Client: Which surface does my minibinder cover? The target is a Bacteroidota tetratricopeptide repeat protein.

Target: MKKLISISLIALILINSEISKAQTLQDAFTKSYTLEYAGKYSEAISILKGFYDEKSYEQNLRLGYLSYEAQQYTESENYYSKAMTIMPYSIEAKLGYVLPLNAKGNMNKMVEVYNDILKIDPQNSKVNYRMGYISYTNKDYKSAYNYFEKVVNLYPFDYDGLIMFAWCNLQLSKTAEAKVLFNKVLLLSPSDASALEGLSKIK

Starting binder: FRRERPSLPRLNYLEQRAIFEEFKAKIKDMTEEEKLEEMQKLKRELRPYGDDFHFPFGPPDDDDEDSRLIYLYFAV

Here is the predicted structure of the unmutated complex.
Amino acid sequence: MKKLISISLIALILINSEISKAQTLQDAFTKSYTLEYAGKYSEAISILKGFYDEKSYEQNLRLGYLSYEAQQYTESENYYSKAMTIMPYSIEAKLGYVLPLNAKGNMNKMVEVYNDILKIDPQNSKVNYRMGYISYTNKDYKSAYNYFEKVVNLYPFDYDGLIMFAWCNLQLSKTAEAKVLFNKVLLLSPSDASALEGLSKIK
Amino acid sequence: FRRERPSLPRLNYLEQRAIFEEFKAKIKDMTEEEKLEEMQKLKRELRPYGDDFHFPFGPPDDDDEDSRLIYLYFAV
Repeated sequence: MKKLISISLIALILINSEISKAQTLQDAFTKSYTLEYAGKYSEAISILKGFYDEKSYEQNLRLGYLSYEAQQYTESENYYSKAMTIMPYSIEAKLGYVLPLNAKGNMNKMVEVYNDILKIDPQNSKVNYRMGYISYTNKDYKSAYNYFEKVVNLYPFDYDGLIMFAWCNLQLSKTAEAKVLFNKVLLLSPSDASALEGLSKIK
Repeated sequence: FRRERPSLPRLNYLEQRAIFEEFKAKIKDMTEEEKLEEMQKLKRELRPYGDDFHFPFGPPDDDDEDSRLIYLYFAV
């Protein structure tokens, strides 16, 4: 076994000098995961950059994420931008692109990206929830209602959707609907402080 | 991309509100650049509770600019 592994490694090295890009890239990704899980993001980036192909969606996506975790936000933004250019319909890359934008406080561009996602996938529950949350924060309860309704329609027993949709109905003076929704939250989360607070405001 | 991280149990509403109010008091007199840096730090500290962590809204009036800033920063 050990001799076979050693001889196979030598043969593999010789063969890999001819097809090494695919095998070398796989090794780089493998090592980058080990380093990531150890919190060594800059080292993971360095290994991947040794094999960088700027036309690779997967490499740009991975480097975008690792750069974000390394707090290299400008670099993260650039890698994710390249990934989106390569795969312009990727919601995955757009959601990644939001991370460095958020870290840099570029809220307007984040909303643009979320709207681009909703053009591709109008029922995307993650993005509809986040747009509902943003709208609610801006006191645009009518827009928030429409966003949260899409979430609750697909996930009718999910805490985050239910509690936000309940509060949204209350802010719109839809008290009967809010009461139903707050009571559903109490089935999911008994004695939920937010649901009890909302109900206390309803006769 | 996809990753999995160990996480802590989900914070309840009152715990999340306490963190929000304590943080708001902490940043009250900071510059906008200092506030952004502190929000970045807090988001990293809260990651074990979930990558999608966000603050629950208090009833009814977190109207001030700092509350709005915090809510929007953690909306992602």

Consultant: A broad, mostly helical face that mixes aromatic, aliphatic and charged side chains. Every structure and binding verdict here comes from computation, not measurement.

Client: Should I expect binder mutations Q40R and F57P to boost binding?

Consultant: Yes, a large boost is predicted. R40 keeps glutamine's contacts with target Y73 and the A103 backbone. P57 still meets target Y133, Y136 and M164 but leaves T137. Proline may stiffen its loop, though neither mutation can be credited alone. This mutant becomes the parent, the design we build on.

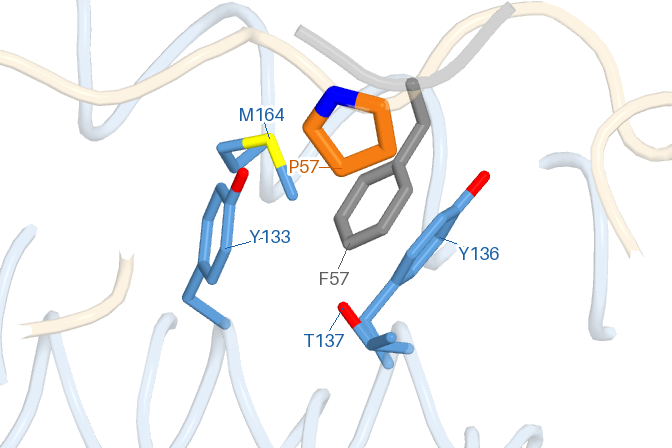
F57P beside target Y133, Y136, T137 and M164, with the old side chain gray, the new orange and target residues blue. In every panel, a dashed line is a polar contact in that particular model; the text goes by what most predictions agree on, which may be fewer bonds.

Client: Sort D63E with L72E into a predicted bin: stronger, weaker or unchanged.

Consultant: Much weaker, with no reliable placement of the binder. The parent's D63 pairs with target K139, while L72 rests against target M107, I134 and T137. Putting a charge in that largely nonpolar patch is plausibly costly.

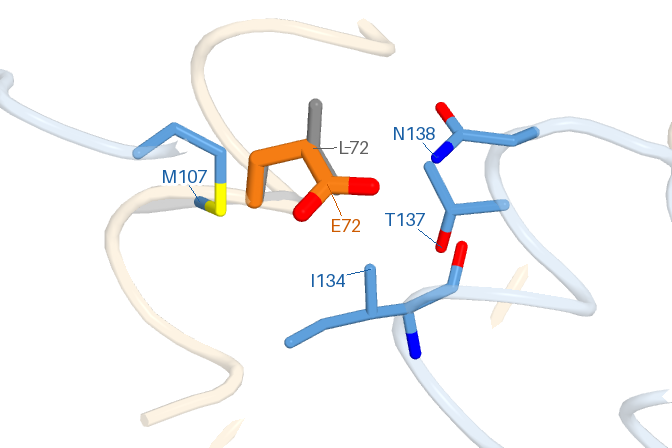
L72E on the parent's pose, near target M107, I134 and T137.

Client: What would you expect R40F with F74T to do to binding?

Consultant: Probably nothing. Position 40, in helix 2, trades target Y73 and A103 for K104 and G105, which binder L36 lets go. F74 only grazes target R130, so threonine presumably sacrifices little. The parent stays.

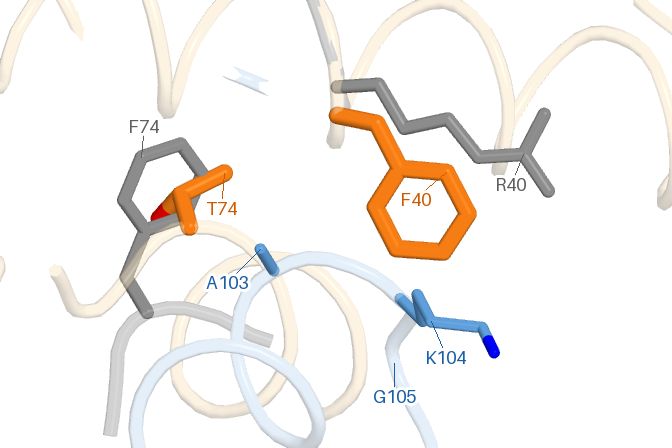
R40F and F74T with target A103, K104 and G105, the parent overlaid on the new pose.

Client: Does R40Y with L72T leave the target more firmly bound in the prediction?

Consultant: No, far less firmly. Y40 moves to target Q71, losing the hydrogen bond to A103. T72 keeps target M107 but not I134 or T137. Since an aromatic at 40 is tolerated in the previous mutant, I suspect the small, polar threonine.

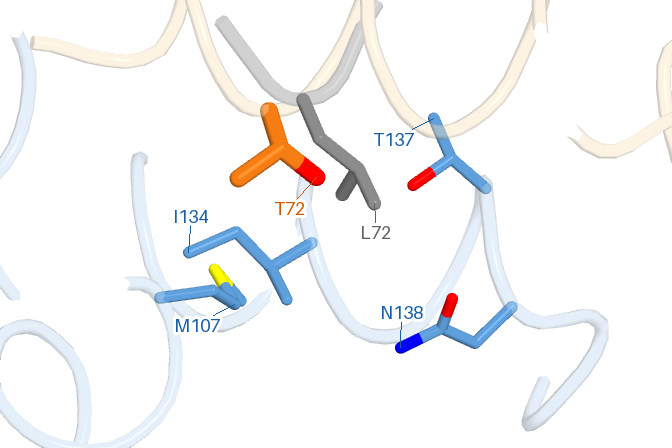
L72T beside target M107, I134 and T137.

Client: Should I expect a boost from R3G with F55G?

Consultant: No, expect a steep decline, with no trustworthy bound arrangement. The parent's R3 merely brushes target Y33 and Y37, and its F55 backbone hydrogen-bonds to target Y133. Glycines may leave these loops too flexible.

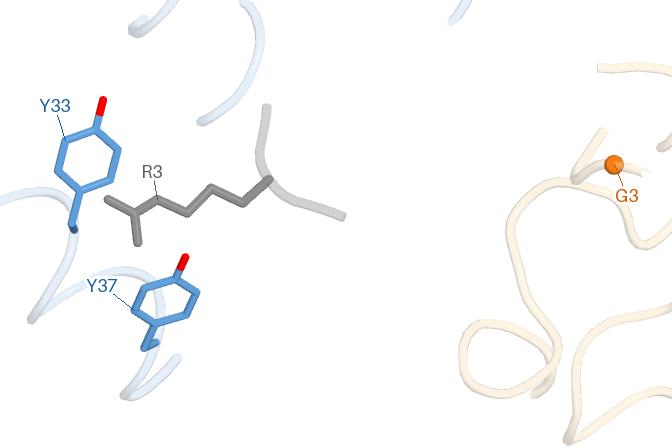
R3G on the parent's pose, near target Y33 and Y37.

Client: Where do predictions put Y73F with A75I: stronger, weaker or unchanged?

Consultant: Stronger. In helix 3, F73 preserves tyrosine's contacts with target N102. I75 keeps alanine's backbone hydrogen bond to target R130, and its packing shifts from Y133 and I134 to Y129, R130 and Y133. The larger side chain may fill that space better. This is the new parent.

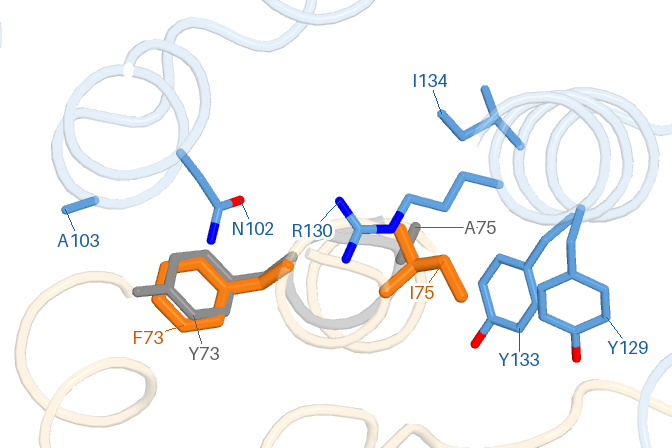
A75I and Y73F among target N102, Y129, R130 and Y133.

Client: What effect would you expect from P56I with Y71L?

Consultant: Probably stronger binding. Loop residue P56 has no lasting contact, whereas I56 reaches target I163 and M164. L71 lies against target Y133 and T137, as tyrosine does. Added nonpolar burial is a plausible reason, and both mutations join the parent.

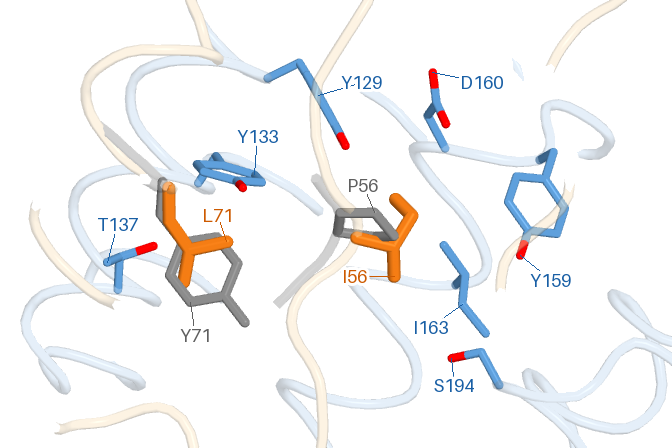
P56I and Y71L with target Y133, T137 and I163.

Client: Is R10Y with I75Q predicted to hold the target more firmly?

Consultant: No, less firmly. Y10 gives up arginine's salt bridge to target D160 and its packing against Y159. Q75 touches target R130, Y133 and I134, but loses Y129 and the backbone hydrogen bond. Either loss could matter.

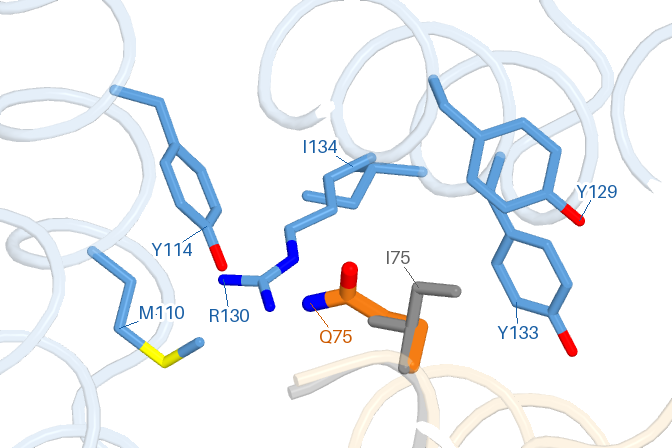
I75Q among target Y129, R130, Y133 and I134.

Client: Should I expect F1L with F55Y to improve binding?

Consultant: No, expect a decline. L1 loses phenylalanine's contact with target L61, while Y55 retains the backbone bond to target Y133. New polar contacts appear elsewhere, so the cause is unclear.

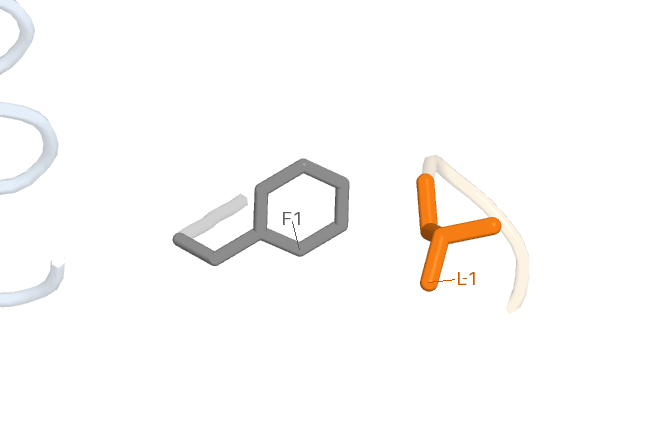
F1L, the parent overlaid on the new pose, with no target residue near enough to draw.

Client: Which predicted bin fits R2W with R5K: stronger, weaker or unchanged?

Consultant: About unchanged. W2 releases target Y65, and K5 loses arginine's salt bridge to target E36 and hydrogen bonds to Y41 and Y65. These loop contacts may add little because water competes for them.

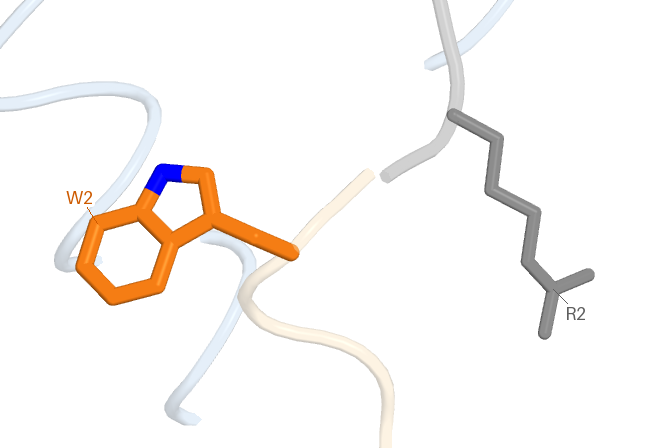
R2W, the parent overlaid on the new pose, with no target residue in drawing range.

Client: What would you expect of F1W with L36K?

Consultant: Probably weaker binding. Position 1 moves from target L61 to K126. In helix 2, K36 replaces leucine's packing against target A103 and K104 with a hydrogen bond to the K104 backbone, perhaps a poor exchange.

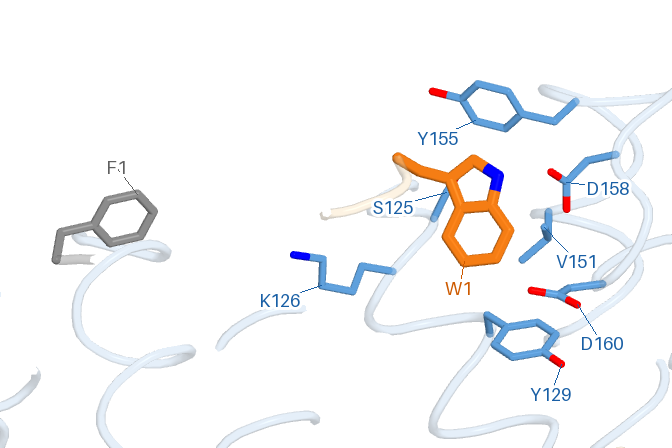
F1W near target K126 and Y129, the parent overlaid on the new pose.

Client: Does T31S with I56L give a firmer modelled grip than the parent?

Consultant: No, about as firm. Neither residue at 31 steadily touches the target. L56 keeps target I163 and M164 and adds Y159, suggesting that either aliphatic shape suits this patch.

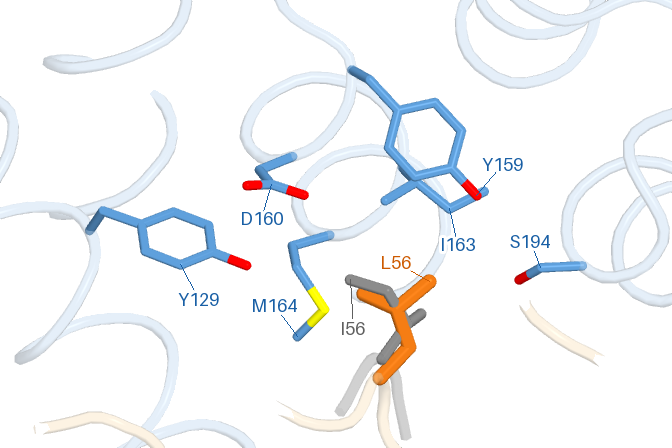
I56L beside target Y159, I163 and M164.

Client: Should I expect a gain from F1H with L72I?

Consultant: No, expect no real change. Position 1 switches from target L61 to Y65. I72 loses target T137 but holds M107 and I134. Isoleucine branches like threonine yet is larger and wholly nonpolar, which may explain why it is tolerated.

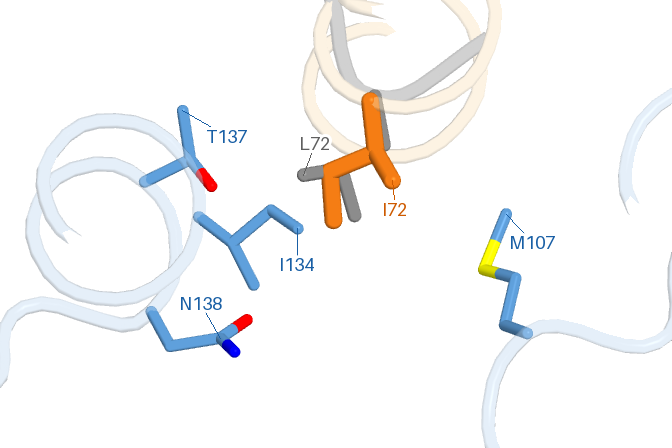
L72I beside target M107, I134 and T137.

Client: Sort F1H with R10P by predicted binding: stronger, weaker or unchanged.

Consultant: Essentially unchanged. H1 again meets target Y65, and P10 loses target Y159 and the D160 salt bridge. That bridge looks dispensable, which points toward I75Q in the earlier R10Y mutant.

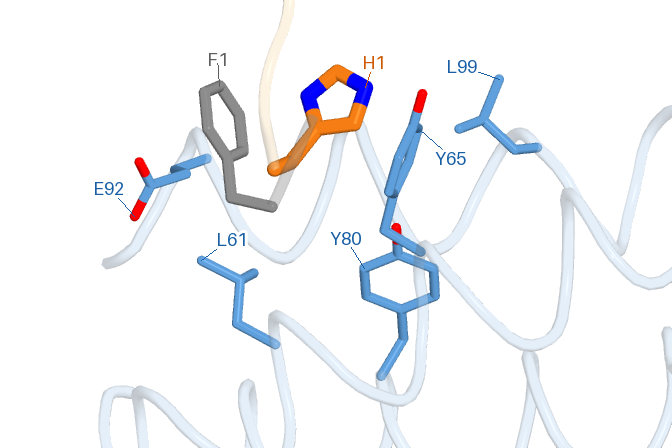
F1H near target L61 and Y65.

Client: What would you expect K43H with I75P to do?

Consultant: Probably weaken binding. Position 43 only skims the target either way. P75 loses the packing against target Y129, R130 and Y133, along with the backbone hydrogen bond. Proline may also distort the end of helix 3.

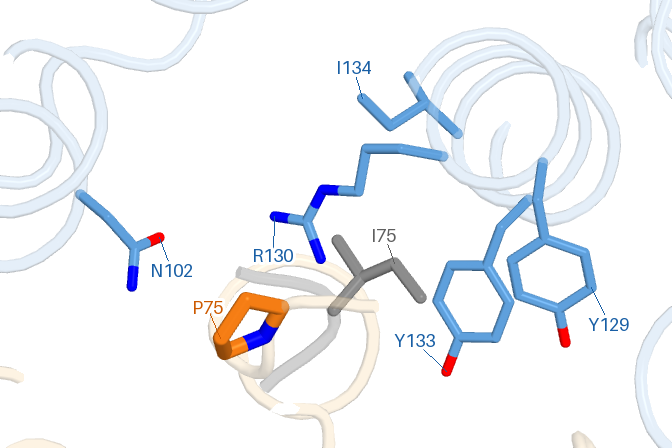
I75P among target N102, Y129, R130 and Y133.

Client: I'm curious whether Y13S with R47N is predicted to bind more firmly.

Consultant: No, less firmly. In helix 1, S13 swaps ring packing against target A193 and S194 for hydrogen bonds to their backbone. Shorter, neutral N47 loses the salt bridge to target E69. Either could be responsible.

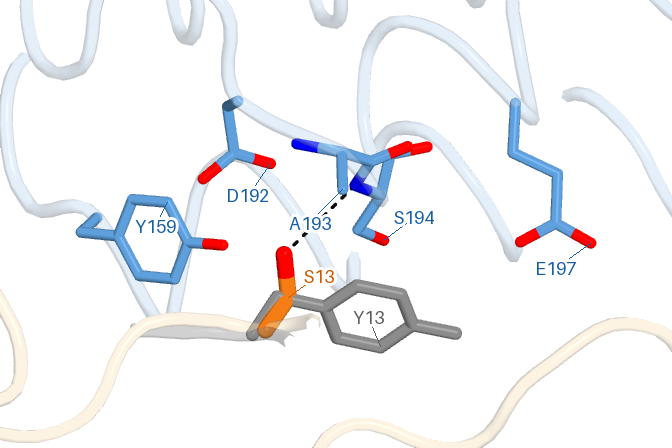
Y13S beside target A193, S194 and E197.

Client: Which design ranks highest overall?

Consultant: The parent carrying Q40R, P56I, F57P, Y71L, Y73F and A75I. Its interface is confidently modelled, and its predicted binding is far better than the starting design's.

Sequence: FRRERPSLPRLNYLEQRAIFEEFKAKIKDMTEEEKLEEMRKLKRELRPYGDDFHFIPGPPDDDDEDSRLILLFFIV

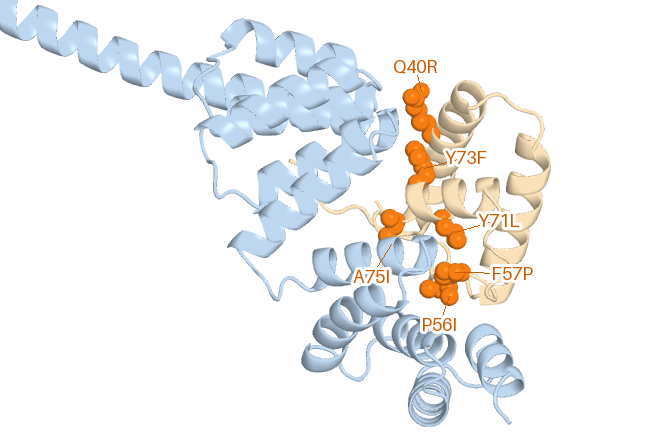
The final complex, target pale blue and binder pale orange, with mutated side chains as orange spheres.

Client: So what does this target want from a binder?

Consultant: The predictions favor nonpolar packing from helix 3 and the loop before it, though paired mutations make each preference an inference. They favor leucine or isoleucine at 72, against target M107 and I134, and at 56, against target I163 and M164. Isoleucine at 75, proline at 57 and leucine at 71 gather around target Y133.

Farther out, they favor keeping binder L36, Y13 and R47, the last paired with target E69. Position 40 accepts arginine or phenylalanine, position 1 accepts phenylalanine or histidine, and the arginines at 2, 5 and 10 look replaceable. They disfavor charged or small polar residues at 72, glutamine or proline at 75, and glycines placed together at 3 and 55.